Engineer: The target is a putative integron gene cassette protein from bacteria.

Target sequence: MPKIVVTPVFPILESVISRFYGQGALSPTRKHDDIWLEIEQSYELPDLRKILLELQALQSLDDNDLLNLWSKNSAYDFQAPIDARNFFKFFTRWIHSAVHVA

Starting binder sequence: SIKRIDIDPDGLEEVGSEFIEENNFSSADEAVEAFYRYLEEEYGITREELAPYPQFIKRLIYRLYEEKLARQ

Structure prediction before any mutation:
Amino acid sequence: MPKIVVTPVFPILESVISRFYGQGALSPTRKHDDIWLEIEQSYELPDLRKILLELQALQSLDDNDLLNLWSKNSAYDFQAPIDARNFFKFFTRWIHSAVHVA
Amino acid sequence: SIKRIDIDPDGLEEVGSEFIEENNFSSADEAVEAFYRYLEEEYGITREELAPYPQFIKRLIYRLYEEKLARQ
Repeated sequence: MPKIVVTPVFPILESVISRFYGQGALSPTRKHDDIWLEIEQSYELPDLRKILLELQALQSLDDNDLLNLWSKNSAYDFQAPIDARNFFKFFTRWIHSAVHVA
Repeated sequence: SIKRIDIDPDGLEEVGSEFIEENNFSSADEAVEAFYRYLEEEYGITREELAPYPQFIKRLIYRLYEEKLARQ
């Protein structure tokens, strides 16, 4: 008997994380929002909207799933789950602002 | 006494909005510096705790400052 498993997927967001936080992308002097500015400047508005939709859906993940999503795509490690949660709250707000700026 | 809030974007938005409404500044940059002092003095939130997100703080305060000027 087949089971249908609905697993949330984040293909665009994972690609963004890999590109900007992956191996060889990090600089020790850059703050998170320096990177977020680069992300904002690297994508057209339709793609930023897709990133925002995935960030909004990401908010429903528990801490373990959130950390797994991050760690499999990033060379940067958070010290605690709350740090990752806070990072994504700020990142989501940043992208939301970028999408909705007239 | 020190007010306590969690460091998150909604809390910063609410506190920033009240801060900008209650004070006058000659520039947006002055408001940003005053906001860092306000957070430390009133909420015990240090610049070090906010250090990962300096442009977020600047954009927030610039927007609130400019919105206030537009209402005057």

Analyst: Every structure and every effect on binding discussed here is a computed prediction, not a measurement.

Engineer: True or false: compared with the starting binder, Asp10Glu with Tyr53Gln changes predicted binding very little.

Analyst: False; predicted binding deteriorates, and the start remains the running best. The binder's Asp10 forms a salt bridge with target Arg93, while its loop residue Tyr53 rests against target His32, Trp36 and Phe90. The mutant has no reliable pose. Glutamate keeps the charge, so losing the aromatic ring is the likelier cause, though the pairing leaves that open.

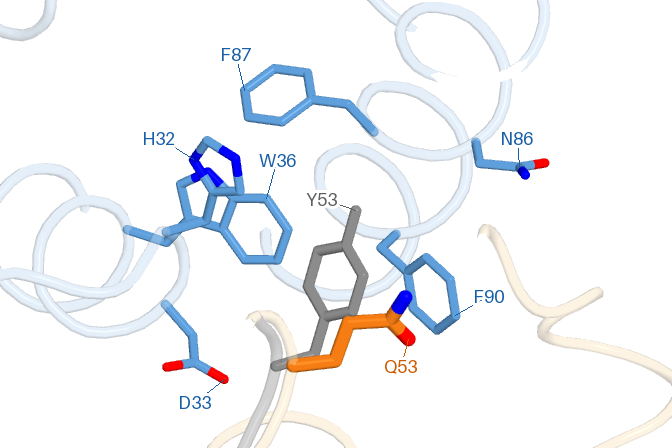
Tyr53Gln overlaid on the earlier pose near target His32, Trp36 and Phe90, with the old side chain gray, the new one orange and target residues blue. The close-ups each come from a single predicted structure, whose polar contacts are dashed; the description keeps to bonds found in a majority of the models.

Engineer: Does Asp8Arg with Gln55Leu improve predicted binding, or is it a liability?

Analyst: It's a predicted liability. The binder's Asp8 only grazes target Lys89 and Phe90. Its Gln55, in helix 3, lies against target Asp33 and Trp94, with a backbone hydrogen bond to Asp33. No dependable pose emerges. Arginine may be unwelcome near the lysine, or leucine near the aspartate.

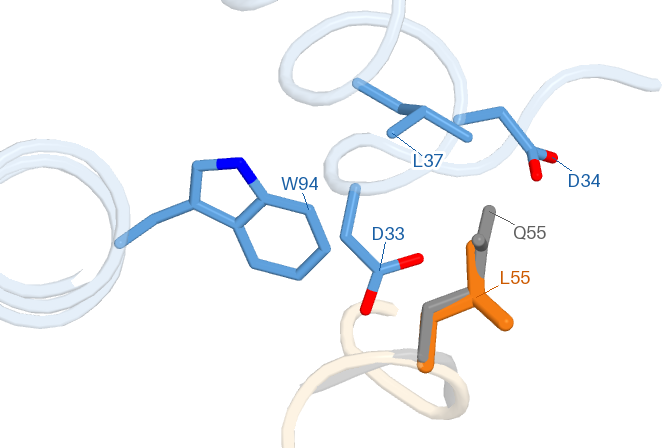
Gln55Leu beside target Asp33, Asp34 and Trp94.

Engineer: How does the Pro9Tyr and Arg59Met mutant compare with the running best in predicted affinity?

Analyst: It is predicted to fall short. The binder's Pro9, in helix 1, nestles against target Lys89, Phe90 and Arg93. Its Arg59, in helix 3, pairs with target Glu40 and leans on Trp94. The mutant cannot be placed with confidence. Tyrosine may be too bulky for proline's spot, and methionine cannot form the salt bridge.

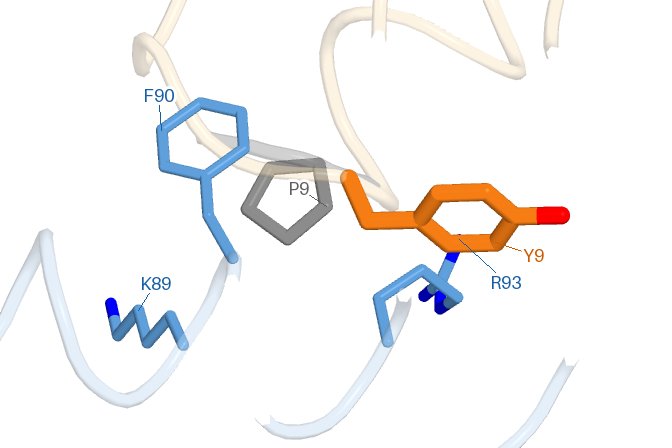
Pro9Tyr overlaid on the earlier pose, with target Lys89, Phe90 and Arg93.

Engineer: True or false: Asp8Asn with Glu13Asn leaves predicted binding about the same.

Analyst: False; modelled binding weakens, and the pose becomes uncertain. The binder's Asp8 is peripheral, but its Glu13 reaches from helix 1 to form a salt bridge with target Arg93. Both substitutions remove negative charge near target Lys89 and Arg93, which plausibly reduces the attraction.

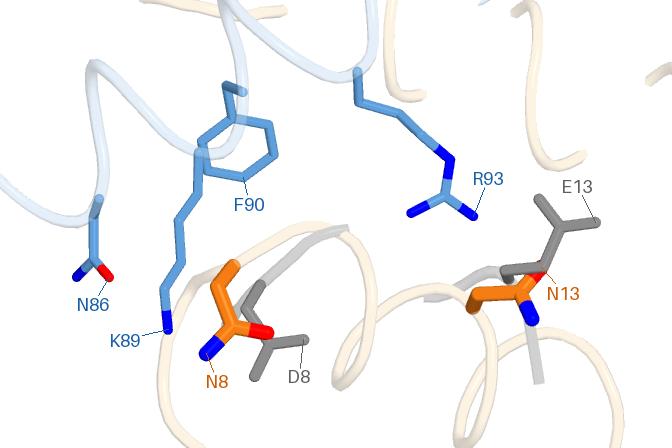
Asp8Asn and Glu13Asn near target Lys89, Phe90 and Arg93.

Engineer: Is Pro52Ala with Phe56Gln expected to help or hurt?

Analyst: It is expected to hurt. The binder's loop residue Pro52 shares a backbone hydrogen bond with target His32. Its Phe56, in helix 3, sits against target Phe90, Arg93 and Trp94, and its backbone bonds to Asp33. No trustworthy pose remains. Alanine could loosen the loop, and polar glutamine seems a poor partner for those aromatic rings.

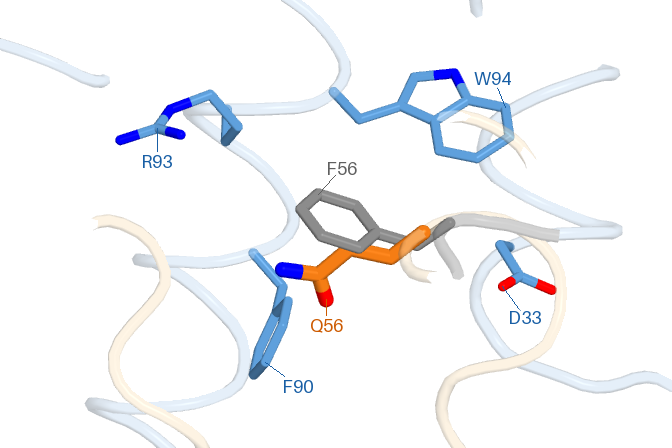
Phe56Gln overlaid on the earlier pose, with target Phe90, Arg93 and Trp94.

Engineer: Where does the mutant with Asp8Glu, Pro52Leu and Phe56Met stand against the running best?

Analyst: Its predicted affinity is lower, and its placement is unresolved. Glutamate preserves the binder's charge at position 8, and methionine keeps position 56 hydrophobic. A flexible chain may still be no substitute for a flat ring against target Phe90, although the loss of the binder's rigid Pro52 could equally be responsible.

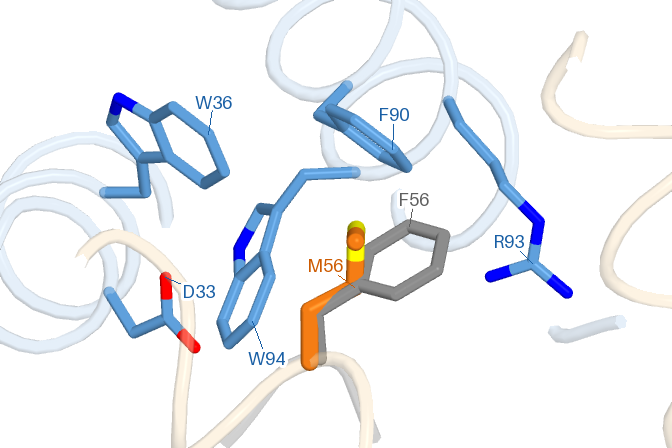
Phe56Met among target Asp33, Phe90, Arg93 and Trp94.

Engineer: True or false: Leu12Val with Phe56Glu makes little difference to predicted binding.

Analyst: False; predicted binding declines, with no settled pose. In the running best, the binder's Leu12, in helix 1, and Phe56 both touch target Phe90. Valine has less reach, and glutamate would put a charge beside that ring and near target Asp33. Either could spoil the fit.

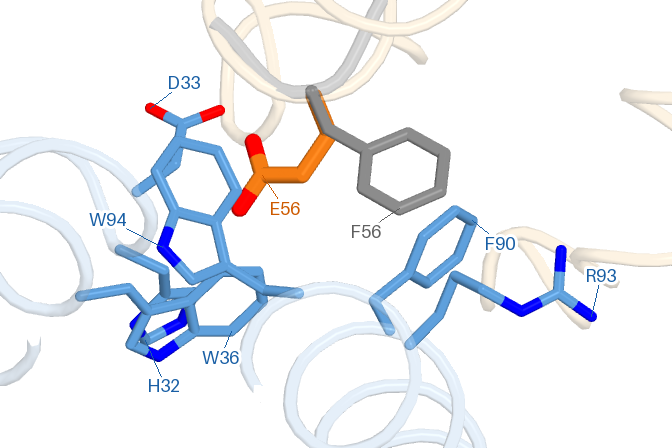
Phe56Glu overlaid on the earlier pose, with target Asp33, Phe90, Arg93 and Trp94.

Engineer: Does Ile7Thr with Arg63Ile improve predicted binding, or is it a liability?

Analyst: It improves predicted binding greatly and becomes the running best. The binder's loop residue Ile7 lies against target Phe90, which Thr7 only brushes. In helix 3, Arg63 has no stable partner, whereas Ile63 meets target Val101. That hydrophobic match is an appealing explanation, but it isn't isolated.

Elsewhere, the binder's Tyr53 gains contact with target Phe87, and its Arg59 bonds to the backbone of target Trp94. Binder Pro52 loses its bond to target His32, and binder Phe56 loses touch with Trp94.

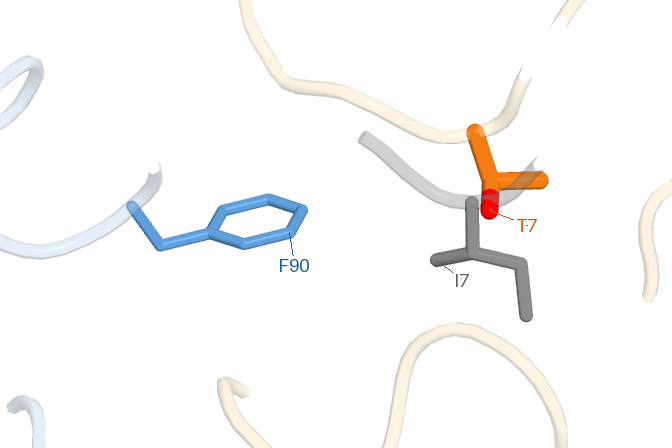
Ile7Thr beside target Phe90.

Engineer: How does a mutant with Asp10Ser, Tyr53His and Phe56Leu compare with the running best?

Analyst: It is predicted to fall far short, without a credible pose. Serine gives up binder Asp10's salt bridge to target Arg93. The binder's Tyr53 here also hydrogen-bonds to the backbone of target Phe87, which the shorter histidine may not reach. Leucine removes the other ring beside target Phe90, so there are several possible causes.

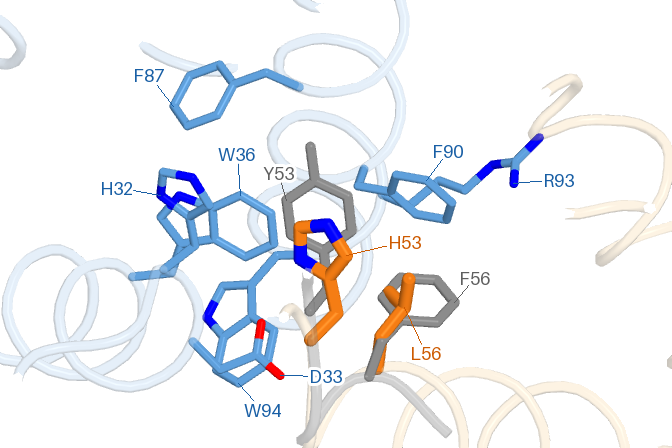
Tyr53His and Phe56Leu near target His32, Trp36, Phe87 and Phe90.

Engineer: True or false: Thr7Val with Tyr38Phe hardly changes predicted binding.

Analyst: False; computed binding deteriorates. The binder's Val7 skims target Phe90 just as Thr7 does, and position 38, in its helix 2, has no consistent target contact either way. Each substitution removes a hydroxyl, but the contacts don't explain the decline.

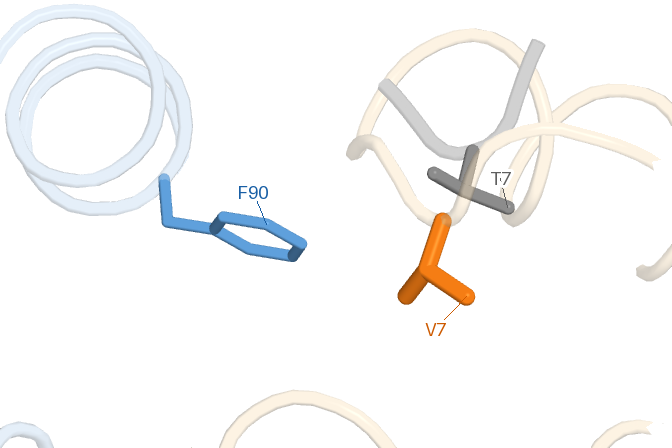
Thr7Val next to target Phe90.

Engineer: Is Phe56Tyr with Arg59Ala a predicted gain or a liability?

Analyst: It's a large predicted liability, and the pose is no longer dependable. The binder's Arg59 pairs with target Glu40, lies on Trp94, and hydrogen-bonds to Ser97 and the Trp94 backbone. Alanine offers almost none of that. Tyrosine keeps the binder's ring at 56, though its added hydroxyl might also interfere beside target Phe90 and Arg93.

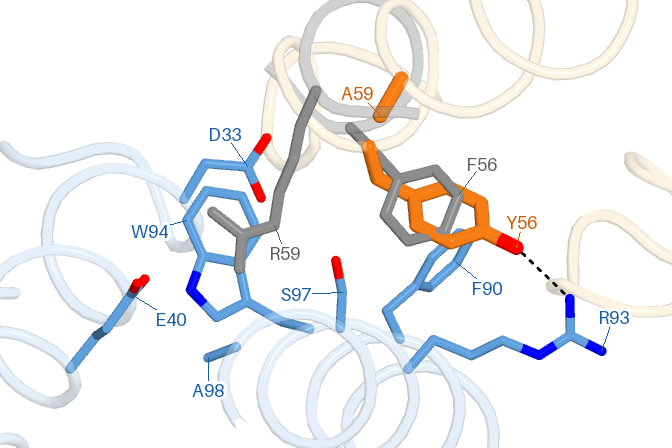
Phe56Tyr and Arg59Ala with target Glu40, Phe90, Arg93, Trp94 and Ser97.

Engineer: How does the predicted affinity compare after Tyr53Leu, Phe56Lys and Ile63Tyr?

Analyst: It falls far below the running best, and no convincing pose is found. The binder loses the rings that flank target Phe90, and lysine would bring a positive charge close to target Arg93. Tyrosine may also be too large where the binder's Ile63 meets target Val101.

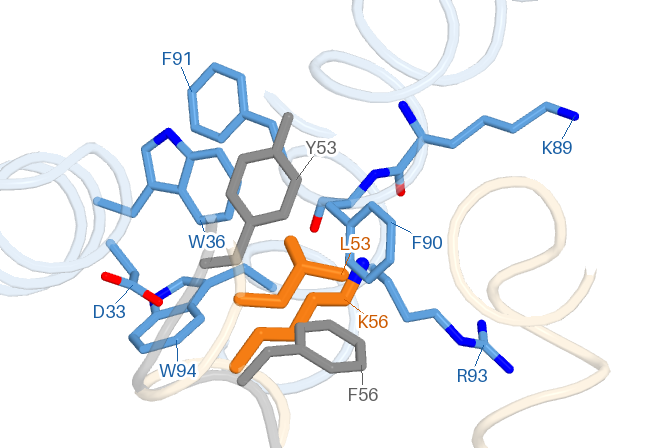
Phe56Lys and Tyr53Leu overlaid on the earlier pose, with target Trp36, Phe90 and Arg93.

Engineer: True or false: the binder's Tyr36Trp with Tyr62Thr changes predicted binding very little.

Analyst: False; predicted binding improves, and this becomes the running best. Neither position, in the binder's helices 2 and 3, holds a lasting target contact before or after. Binder Leu50 now reaches target Phe90, while binder Gln55 leaves target Trp94. Repacking within the binder might be responsible, but that is an inference.

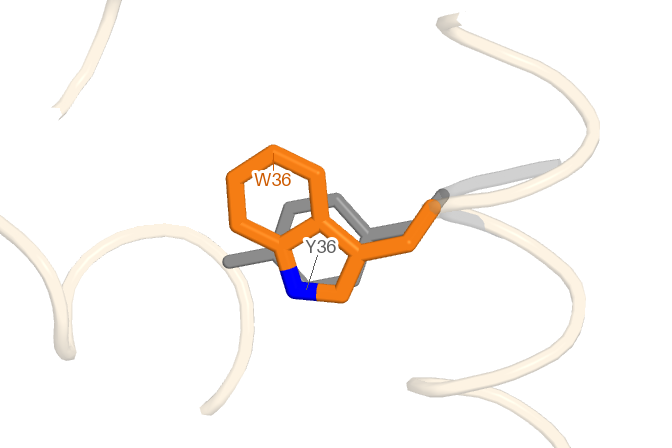
Tyr36Trp in the binder, with no target residue close enough to draw.

Engineer: Does Tyr53Phe with Arg59Phe strengthen or weaken modelled binding?

Analyst: It weakens modelled binding sharply, leaving the pose in doubt. Position 53 of the binder keeps a ring for target His32, Trp36, Phe87 and Phe90, losing only its hydroxyl. At binder position 59, phenylalanine can neither pair with target Glu40 nor bond to the Trp94 backbone. As with methionine and alanine, losing those polar links may matter.

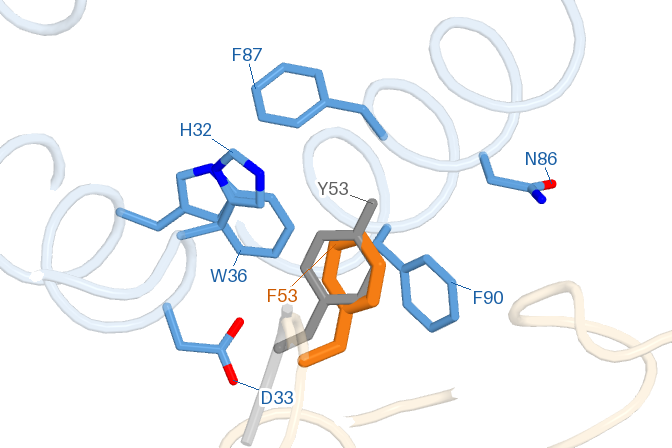
Tyr53Phe among target His32, Trp36, Phe87 and Phe90.

Engineer: How does the mutant with Val15Ala, Phe19Leu and Glu49Ala measure up?

Analyst: It is predicted to outperform the running best and takes its place. Binder positions 15 and 19, in helix 1, and 49, in a loop, make no sustained target contact in either design. Smaller side chains might let the binder settle differently, but the contacts offer no explanation.

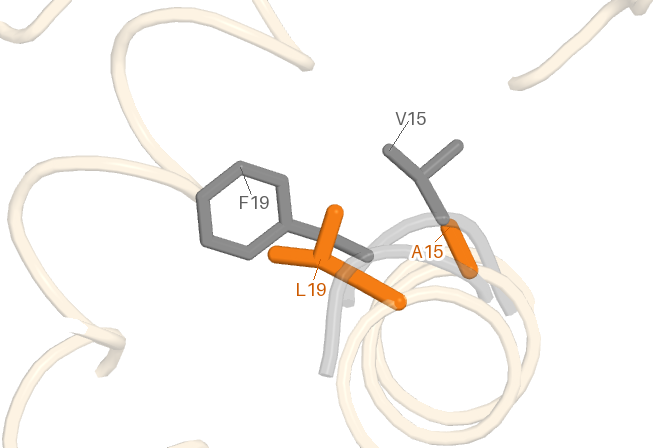
Val15Ala and Phe19Leu, with no target residue near enough to show.

Engineer: True or false: Tyr53Asn with Ile63His has little effect on predicted binding.

Analyst: False; predicted binding deteriorates greatly, and the mutant has no clear placement. Asparagine is probably too small to cover target His32, Trp36, Phe87 and Phe90 as the binder's Tyr53 does. Histidine also puts a polar ring where binder Ile63 rests on target Val101.

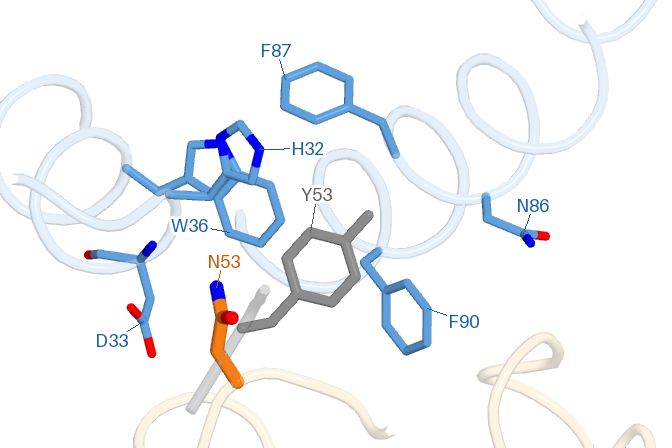
Tyr53Asn near target His32, Trp36, Phe87 and Phe90.

Engineer: Does Glu14Ile with Glu22Arg improve predicted binding, or is it a liability?

Analyst: It improves predicted binding and becomes the running best. Both positions lie in the binder's helix 1, and neither engages the target consistently, before or after. The binder's Thr7 gains a backbone hydrogen bond to target Lys89. The substitutions make the binder less negative, but any link to that bond or the gain is unclear.

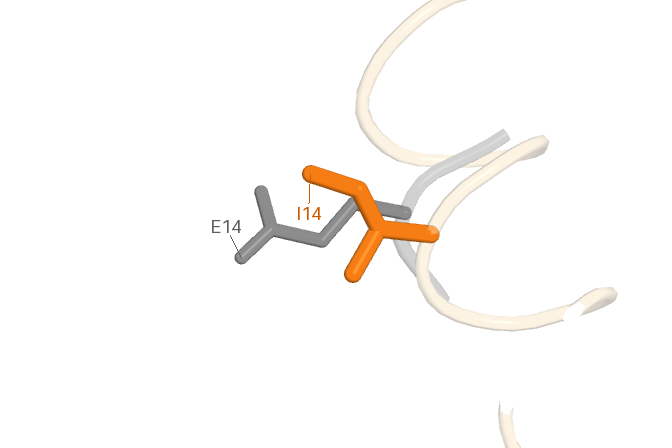
Glu14Ile, with no target residue within drawing range.

Engineer: How does Ala51Ile with Tyr53Ala compare with the running best?

Analyst: It is predicted to fall far short, and the pose shifts. The binder's Ala51 only grazes target Lys31, whereas Ile51 moves onto target His32, Phe87 and Phe90, former partners of binder Tyr53. Ala53 touches target Asp33 instead.

Binder Pro52 gains contact with target Phe90, and binder Arg59 a bond to Ser97. However, the binder's Leu50 leaves Phe90, its Pro54 leaves Lys31, and its Gln55 loses a hydrogen bond to Asp33. Isoleucine seems unable to make up for the missing ring.

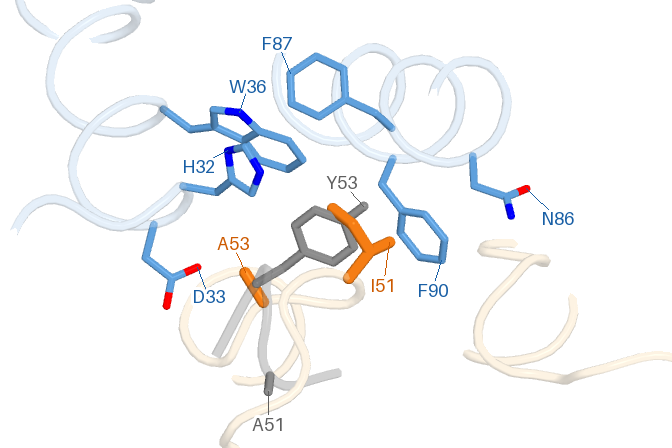
Tyr53Ala and Ala51Ile with target His32, Asp33, Phe87 and Phe90.

Engineer: True or false: Gln55Arg with Phe56Tyr leaves predicted binding nearly unchanged.

Analyst: False; predicted binding worsens. The binder's Gln55 hydrogen-bonds to target Asp33 and Asp34, and Arg55 trades those side-chain bonds for a salt bridge with Asp34. Binder Tyr56 stays on target Phe90 but loses Phe56's contact with Arg93. Both keep their backbone bonds to Asp33, and binder Arg59 gains a bond to target Ser97. The new links apparently don't repay the losses.

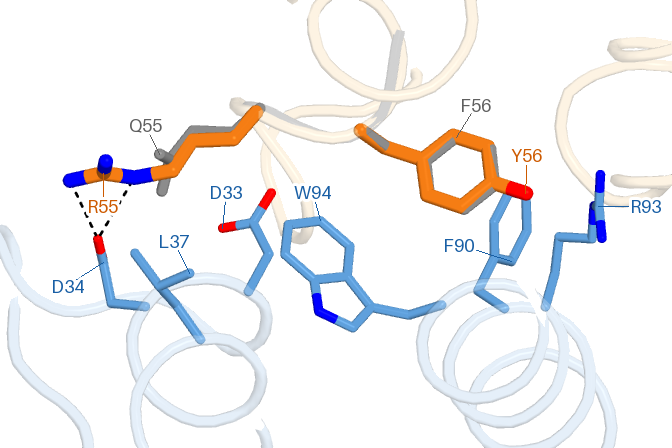
Gln55Arg and Phe56Tyr with target Asp33, Asp34, Phe90 and Arg93.

Engineer: Which design is best overall?

Analyst: The one carrying Ile7Thr, Glu14Ile, Val15Ala, Phe19Leu, Glu22Arg, Tyr36Trp, Glu49Ala, Tyr62Thr and Arg63Ile. It is predicted to bind far better than the start, with a confidently modelled interface.

Final sequence: SIKRIDTDPDGLEIAGSELIERNNFSSADEAVEAFWRYLEEEYGITREALAPYPQFIKRLITILYEEKLARQ

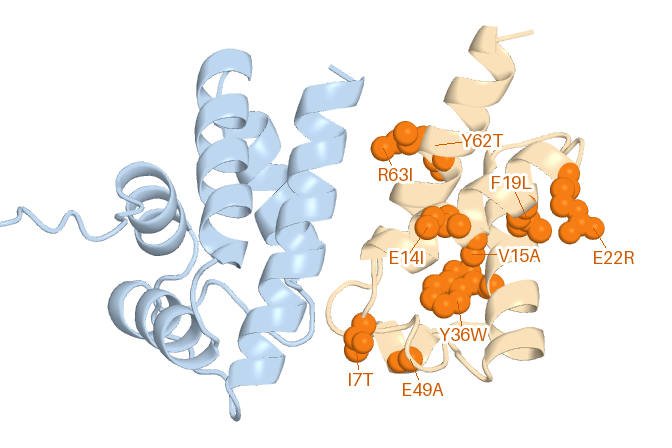
The final complex, with the target pale blue, the binder pale orange and side chains that differ from the start as orange spheres.

Engineer: What does this target want from a binder?

Analyst: The predictions favor hydrophobic cover around target Phe90, supplied by the binder's Pro9, Leu12, Leu50, Tyr53 and Phe56. They favor tyrosine at 53, which also reaches target His32, Trp36 and Phe87, and phenylalanine at 56. A compact hydrophobic residue at binder position 63 appears to suit target Val101.

Around that core, they favor an acid at binder position 13 for target Arg93, arginine at 59 for target Glu40 and Trp94, and glutamine at 55 for target Asp33 and Asp34. Backbone hydrogen bonds also tie binder Thr7 to target Lys89, Pro52 to His32, and both Gln55 and Phe56 to Asp33.

They disfavor shrinking or charging the binder's central rings, replacing its Arg59 with a nonpolar residue, and putting tyrosine or histidine at 63. Positions outside the interface are worth exploring, since several predicted gains arise there. Because substitutions always come in groups, each single-position preference remains an inference.